How does a small helical protein get a grip on a surface where greasy and polar groups sit side by side? That was the problem posed by glutaredoxin 2 from Crocodylidpoxvirus. The site mixes aromatic rings and cysteines, which favor burial, with polar groups that need new partners once their water is stripped away.

Here is the target: MVKLILVGKSYCAMCRFAHALLNQPAITDKYELLCVNSFSLFSKENCLDLIGADRAYGVLTNLNNDPRYKSGVMLFKEEGDGSVKLVDLTKQLTLAATYGTDSVSIPELVAAIDSA

And here is the 94-residue minibinder we started from: SEERRLLERLRRALAEAQGLFARGEVRSRRSRRKLREIRRLARRLERRVRARGQRMMADDLRSLIEVSRAGGISPEFFVEELAKYVKVFEDELN

Every structure and outcome I describe came from a computational model, so take them as plausible predictions that nobody has measured. The binder residues we will meet are numbered above 50, and the target residues below.

## Design 1: M56Y+V67L+A70R

We began on binder helix 3. M56 grazed target S10 and H19, V67 rested on F42, and A70 had no steady partner. Against the starting design, M56Y+V67L+A70R was predicted to make a far better binder, and it became the incumbent, the design to build on and to beat.

Y56 lay against target S10, C15, R16 and H19, L67 met F39 and N46, and R70 brushed N46 and D49. The tyrosine's broad contact probably helped, though this design alone could not apportion the credit.

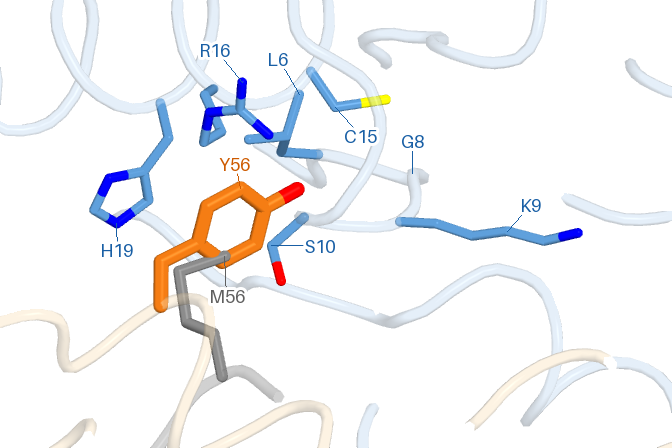
M56Y, with the old side chain in gray, the new one in orange, and target residues including S10, C15, R16 and H19 in blue. Each close-up shows one of several predicted models, with close polar atoms joined by dashes; the description keeps to bonds found in a majority of the models.

## Design 2: Y56T

Y56T put a short, branched alcohol in place of the ring covering target S10, C15, R16 and H19. The predicted interaction suffered badly. No reliable binding arrangement emerged, perhaps because threonine could not span that patch.

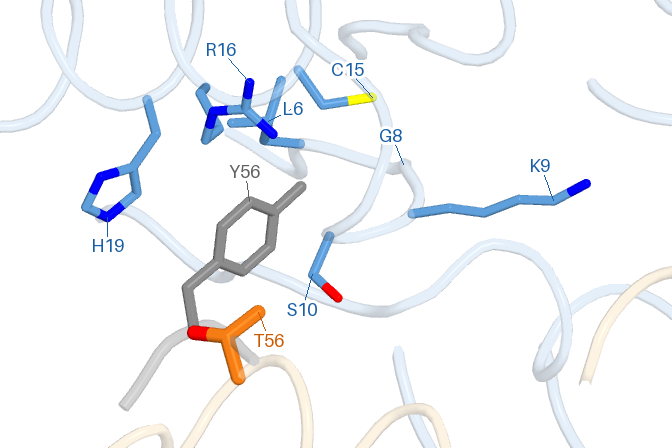
Y56T beside target S10, C15, R16 and H19.

## Design 3: Y56L

Y56L offered the same four target residues a hydrophobic side chain with no ring. If tested, it was expected to come out far behind the incumbent. Leucine held H19 and reached C35 but let go of S10, C15 and R16, suggesting that greasiness alone was not enough.

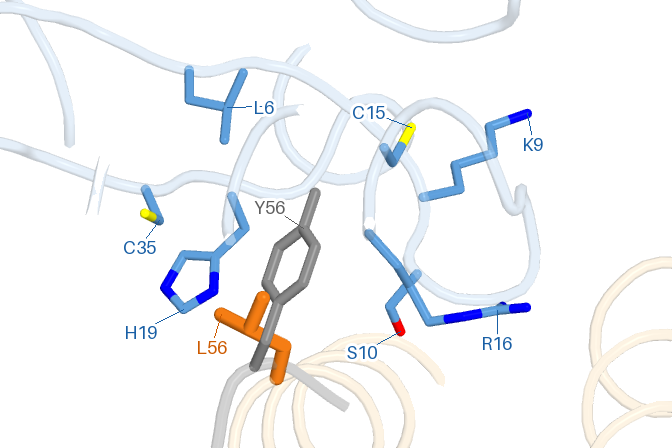
Y56L near target S10, C15, R16, H19 and C35.

## Design 4: Y56Q

What about a flexible amide? Y56Q replaced the tyrosine lying between target S10 and H19, and was predicted to leave a much poorer binder than the incumbent. The model could not place it with confidence. Glutamine had length, but presumably lacked the broad, rigid face.

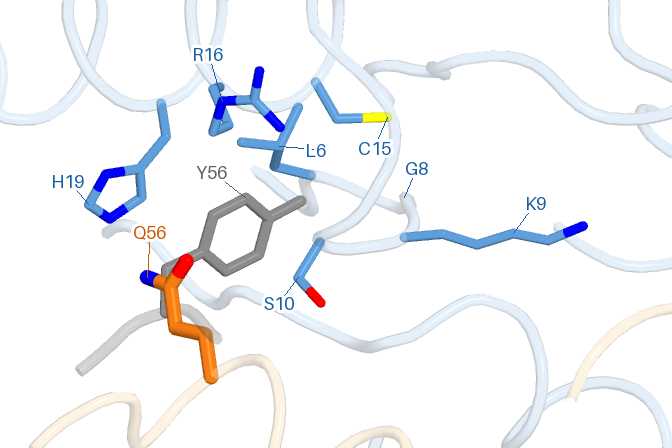
Y56Q among target S10, C15, R16 and H19.

## Design 5: Y56S

Y56S exchanged that same tyrosine, with its contacts from target S10 to H19, for serine. The computed interaction weakened sharply, and the docking was uncertain. A hydroxyl so close to the backbone apparently could not stand in for the whole side chain.

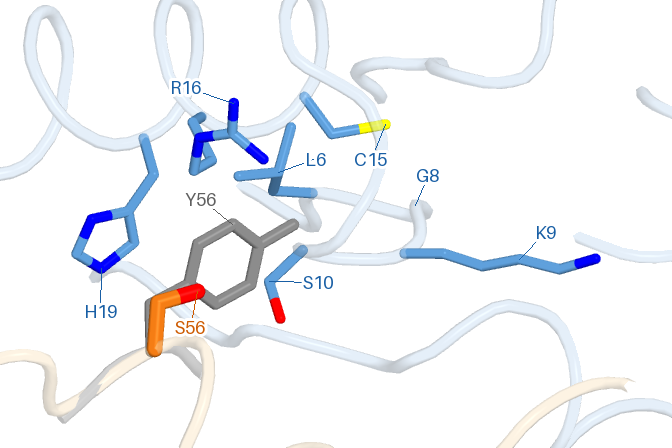
Y56S, laid onto the incumbent's pose, with target S10, C15, R16 and H19.

## Design 6: Y85N

Now to helix 4, where binder Y85 leaned on target S10, Y11 and F39. In a test, Y85N was expected to trail the incumbent by a wide margin.

Asparagine hydrogen-bonded to S10 but gave up the packing, and binder S63 lost its hydrogen bond to target N37. In this setting, the new polar contact probably could not repay those losses.

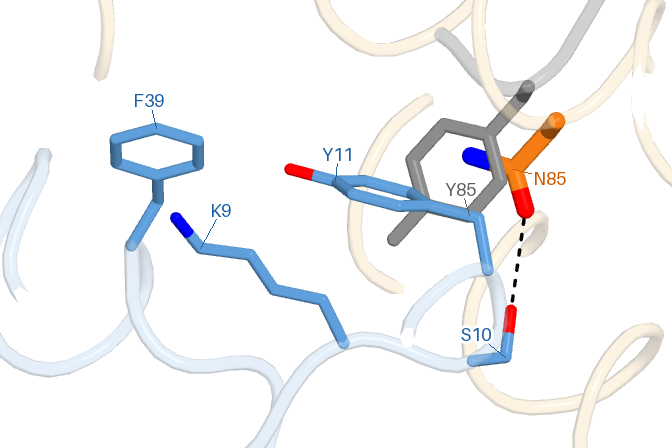
Y85N with target K9, S10, Y11 and F39.

## Design 7: V88D

Further along helix 4, V88 touched target Y11. Compared with the incumbent, V88D was predicted to give a poorer binder. Aspartate stayed against Y11 and even formed a salt bridge with target R16. My reading is that partly desolvating a carboxylate beside a ring cost more than the ion pair returned.

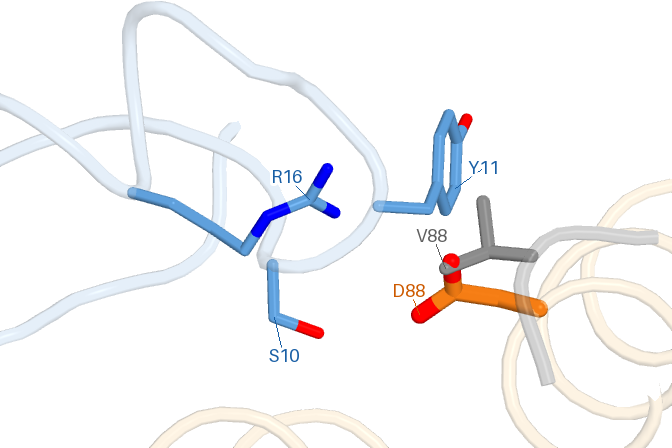
V88D with target S10, Y11 and R16.

## Design 8: Y56F+R70H

Y56F+R70H removed the hydroxyl from the ring on target S10, C15, R16 and H19, and changed the arginine that skimmed N46 and D49. The modelled interaction suffered greatly, and no trustworthy complex emerged. It is tempting to blame the missing hydroxyl, but neither mutation was tried alone.

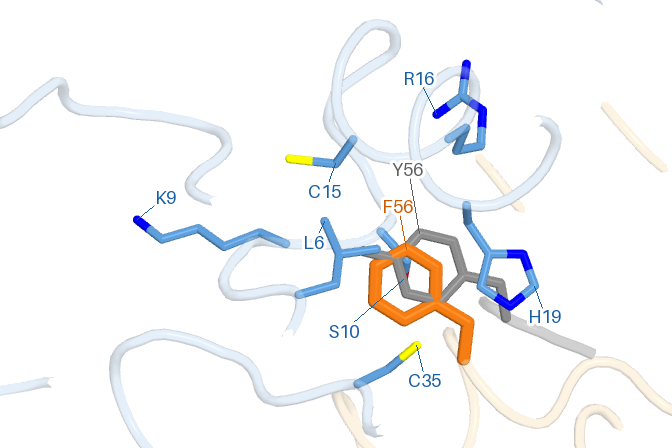
Y56F near target S10, C15, R16 and H19.

## Design 9: Y56L+L67Q

Y56L+L67Q altered both the tyrosine beside target H19 and the leucine on F39 and N46. The pair was expected to finish well behind the incumbent. Its placement was unresolved, whereas Y56L alone had still docked, so a polar amide beside F39 may have added to the damage.

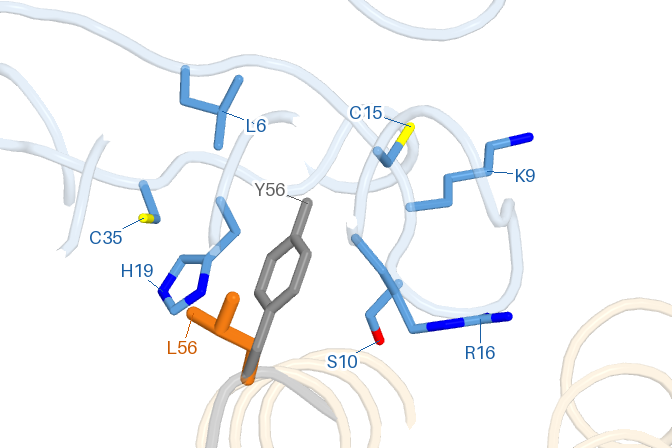
Y56L, superimposed on the incumbent's pose, near target C15, R16, H19 and C35.

## Design 10: Y56S+L67F

Y56S+L67F shrank the residue facing target C15 and H19 and enlarged the one facing F39 and N46. The prediction was a far weaker binder than the incumbent, with no dependable geometry. The added phenylalanine evidently did not make up for Y56S, already costly by itself.

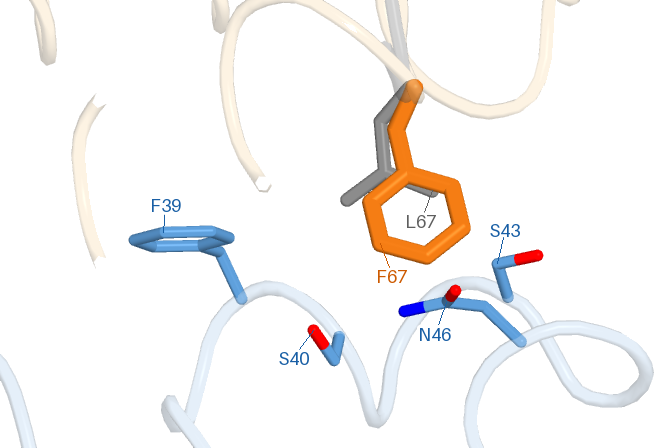
L67F, laid onto the incumbent's pose, with target F39, S40, S43 and N46.

## Design 11: F77L

On helix 4, F77 sat against target F39 and F42. With F77L the predicted interaction benefited, and this became the incumbent.

Leucine kept only F39, but look at what changed elsewhere. Binder Y56 gained target L6, D60 settled against S10, and S63 against V36. Meanwhile binder L64 and Y85 left F39, and S63 lost its hydrogen bond to N37. The smaller side chain may have let helix 3 seat more favorably.

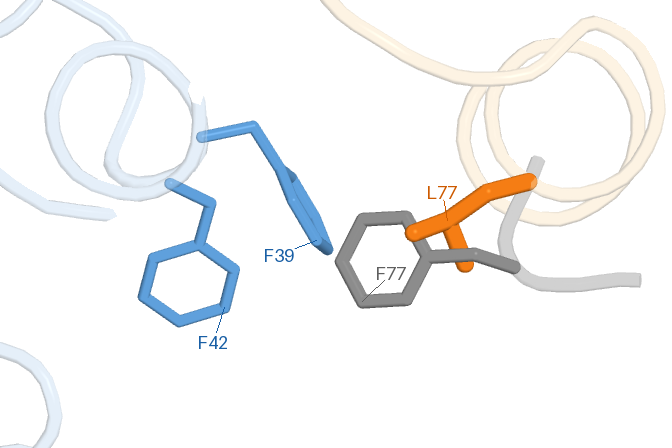
F77L beside target F39 and F42.

## Design 12: M57V+Y85T

M57, on helix 3, only grazed target S10, while Y85 now rested on Y11 and hydrogen-bonded to N37. If tested, M57V+Y85T was expected to come out ahead of the incumbent, and both mutations were carried forward.

V57 just brushed S10, and T85 brushed S10 and Y11. Elsewhere, binder Y56 picked up target K9, D59 met C35 and V88 met Y11, although E81 lost its salt bridge to K9. Trimming these side chains may have let their neighbors close in. Why the contrast with Y85N? Here the tyrosine had already left F39, the replacement differed, and a second mutation came along. Any of these could have mattered.

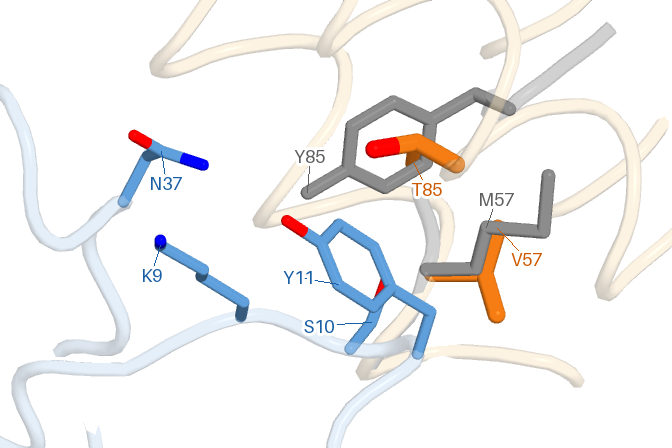
M57V+Y85T with target K9, S10, Y11 and N37.

## Design 13: Y56S+D60N+L77D

By now Y56 touched target L6, K9, S10, C15, R16, H19 and C35. Binder D60, on helix 3, hydrogen-bonded to S10 and N37, and L77 lay on F39. With Y56S+D60N+L77D, the computed interaction deteriorated severely and no convincing complex formed. Losing the ring could have sufficed, though a charge beside F39 and altered hydrogen bonding may have contributed.

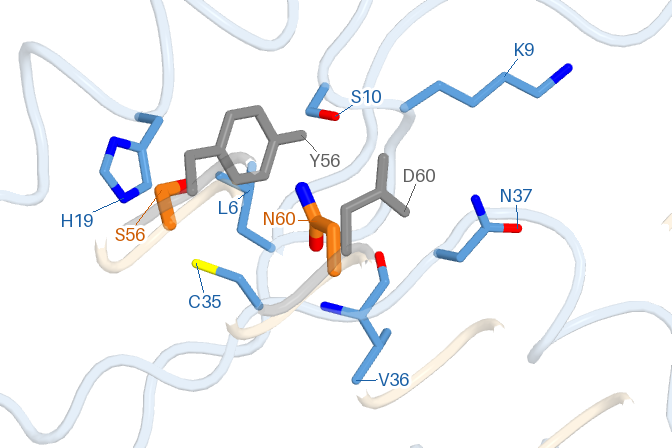
Y56S+D60N, overlaid on the incumbent's pose, near target S10, H19, C35 and N37.

## Design 14: D60E+L64Y+E81L

Binder D60 held target S10 and N37, L64 rested on N37, and E81 lay against Y11 and F39, hydrogen-bonding to Y11. D60E+L64Y+E81L was expected to fall far short of the incumbent.

E60 kept the hydrogen bonds, L81 kept only the packing, and Y64 scarcely reached Y11 and N37. The binder shifted, and Y56 lost L6, C15 and R16 while gaining a hydrogen bond to the K9 backbone. Extra bulk on helix 3 may have levered the ring out of place.

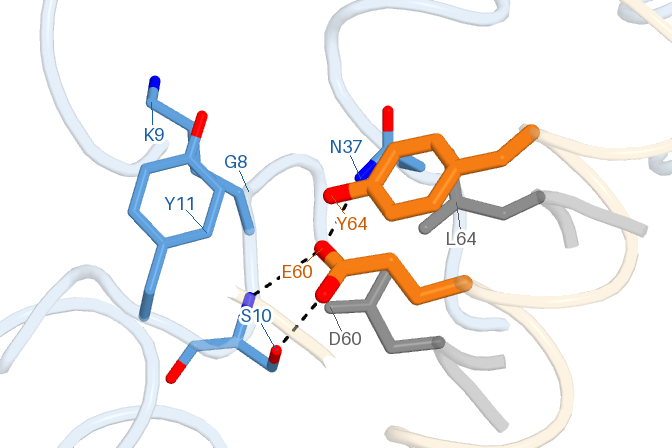
D60E+L64Y with target K9, S10, Y11 and N37.

## Design 15: D60Y+L67K+R70K

D60Y+L67K+R70K changed the aspartate bonded to target S10 and N37, the leucine now on F39 and S40, and the arginine grazing N46. It was predicted to bind far less well than the incumbent, and the model found no settled orientation. A ring crowding the polar site or a charge beside F39 could each have been responsible.

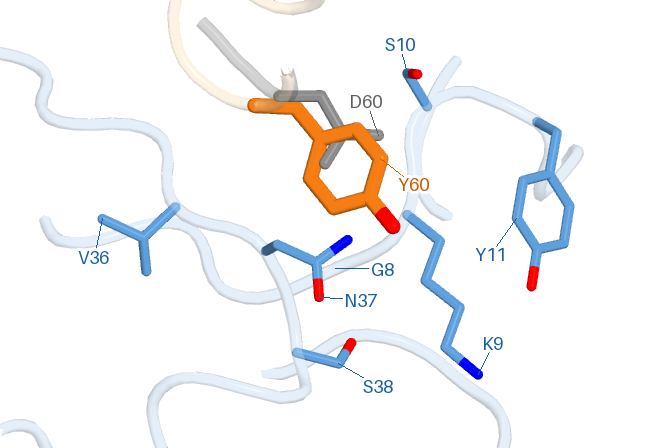
D60Y, placed on the incumbent's pose, near target S10, Y11 and N37.

## Design 16: L64F

L64F put a ring on helix 3 where leucine had rested against target N37. The predicted interaction suffered heavily.

Phenylalanine touched both N37 and F39, and binder V57 and D60 gained packing too. But D59 came off target C35, and S63 lost its packing on V36 and N37. The larger residue probably propped the helix away from that strand.

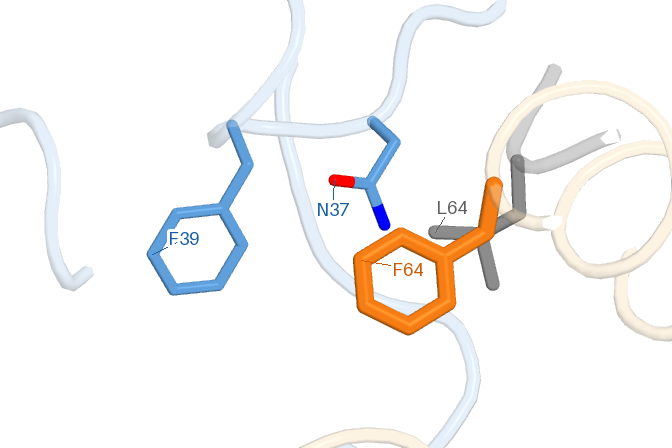
L64F beside target N37 and F39.

## Design 17: Y56E+L77N+T85S

Y56E+L77N+T85S replaced the tyrosine in the patch around target C15 and H19, the leucine on F39, and the threonine skimming S10 and Y11. It was expected to land far behind the incumbent. No reliable structure resulted, most likely because two packing residues had given way to strongly polar ones.

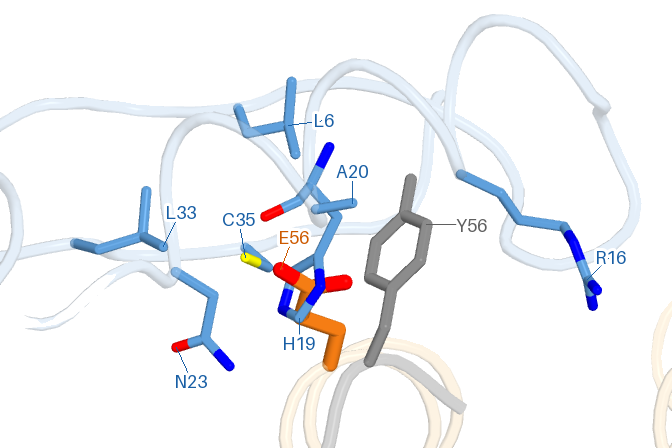
Y56E, laid onto the incumbent's pose, near target L6, R16, H19, N23 and C35.

## What this target asked for

The best was design 12, carrying M56Y+M57V+V67L+A70R+F77L+Y85T. It was predicted to bind far better than the starting design, with a confidently modelled interface.

Its sequence was: SEERRLLERLRRALAEAQGLFARGEVRSRRSRRKLREIRRLARRLERRVRARGQRYVADDLRSLIELSRRGGISPELFVEELAKTVKVFEDELN

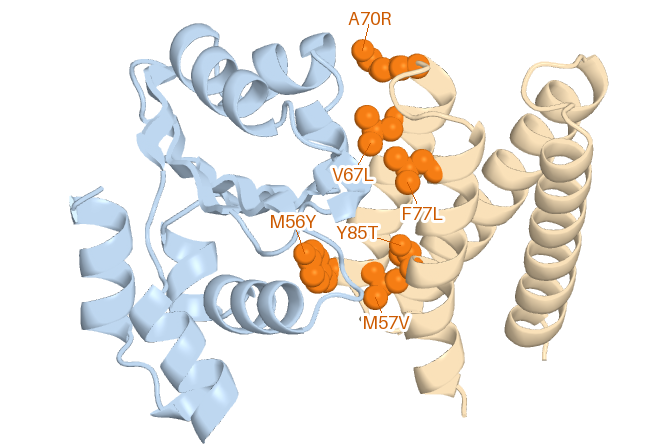
The whole final complex, with the target in pale blue, the binder in pale orange, and side chains that differ from the start as orange spheres.

So what should you take away? Above all, the predictions favored tyrosine at binder position 56, spread across the target patch around S10, C15, R16 and H19. Beside it they favored compact polar residues, with D60 hydrogen-bonding to target S10 and N37, and S63 to the N37 backbone and S40, though neither was varied alone. Aliphatic L67, I73 and L77 covered target F39, while binder E81, K84 and V88 surrounded target Y11.

The predictions argued against replacing Y56, against a ring at 64, and against asparagine at 85 or aspartate at 88. Polar residues at 67 and 77 also fared poorly, though only in combinations. What they favored was one well-seated tyrosine, with modest side chains such as leucine at 64 and 77 that appeared to let the helices lie close to the target.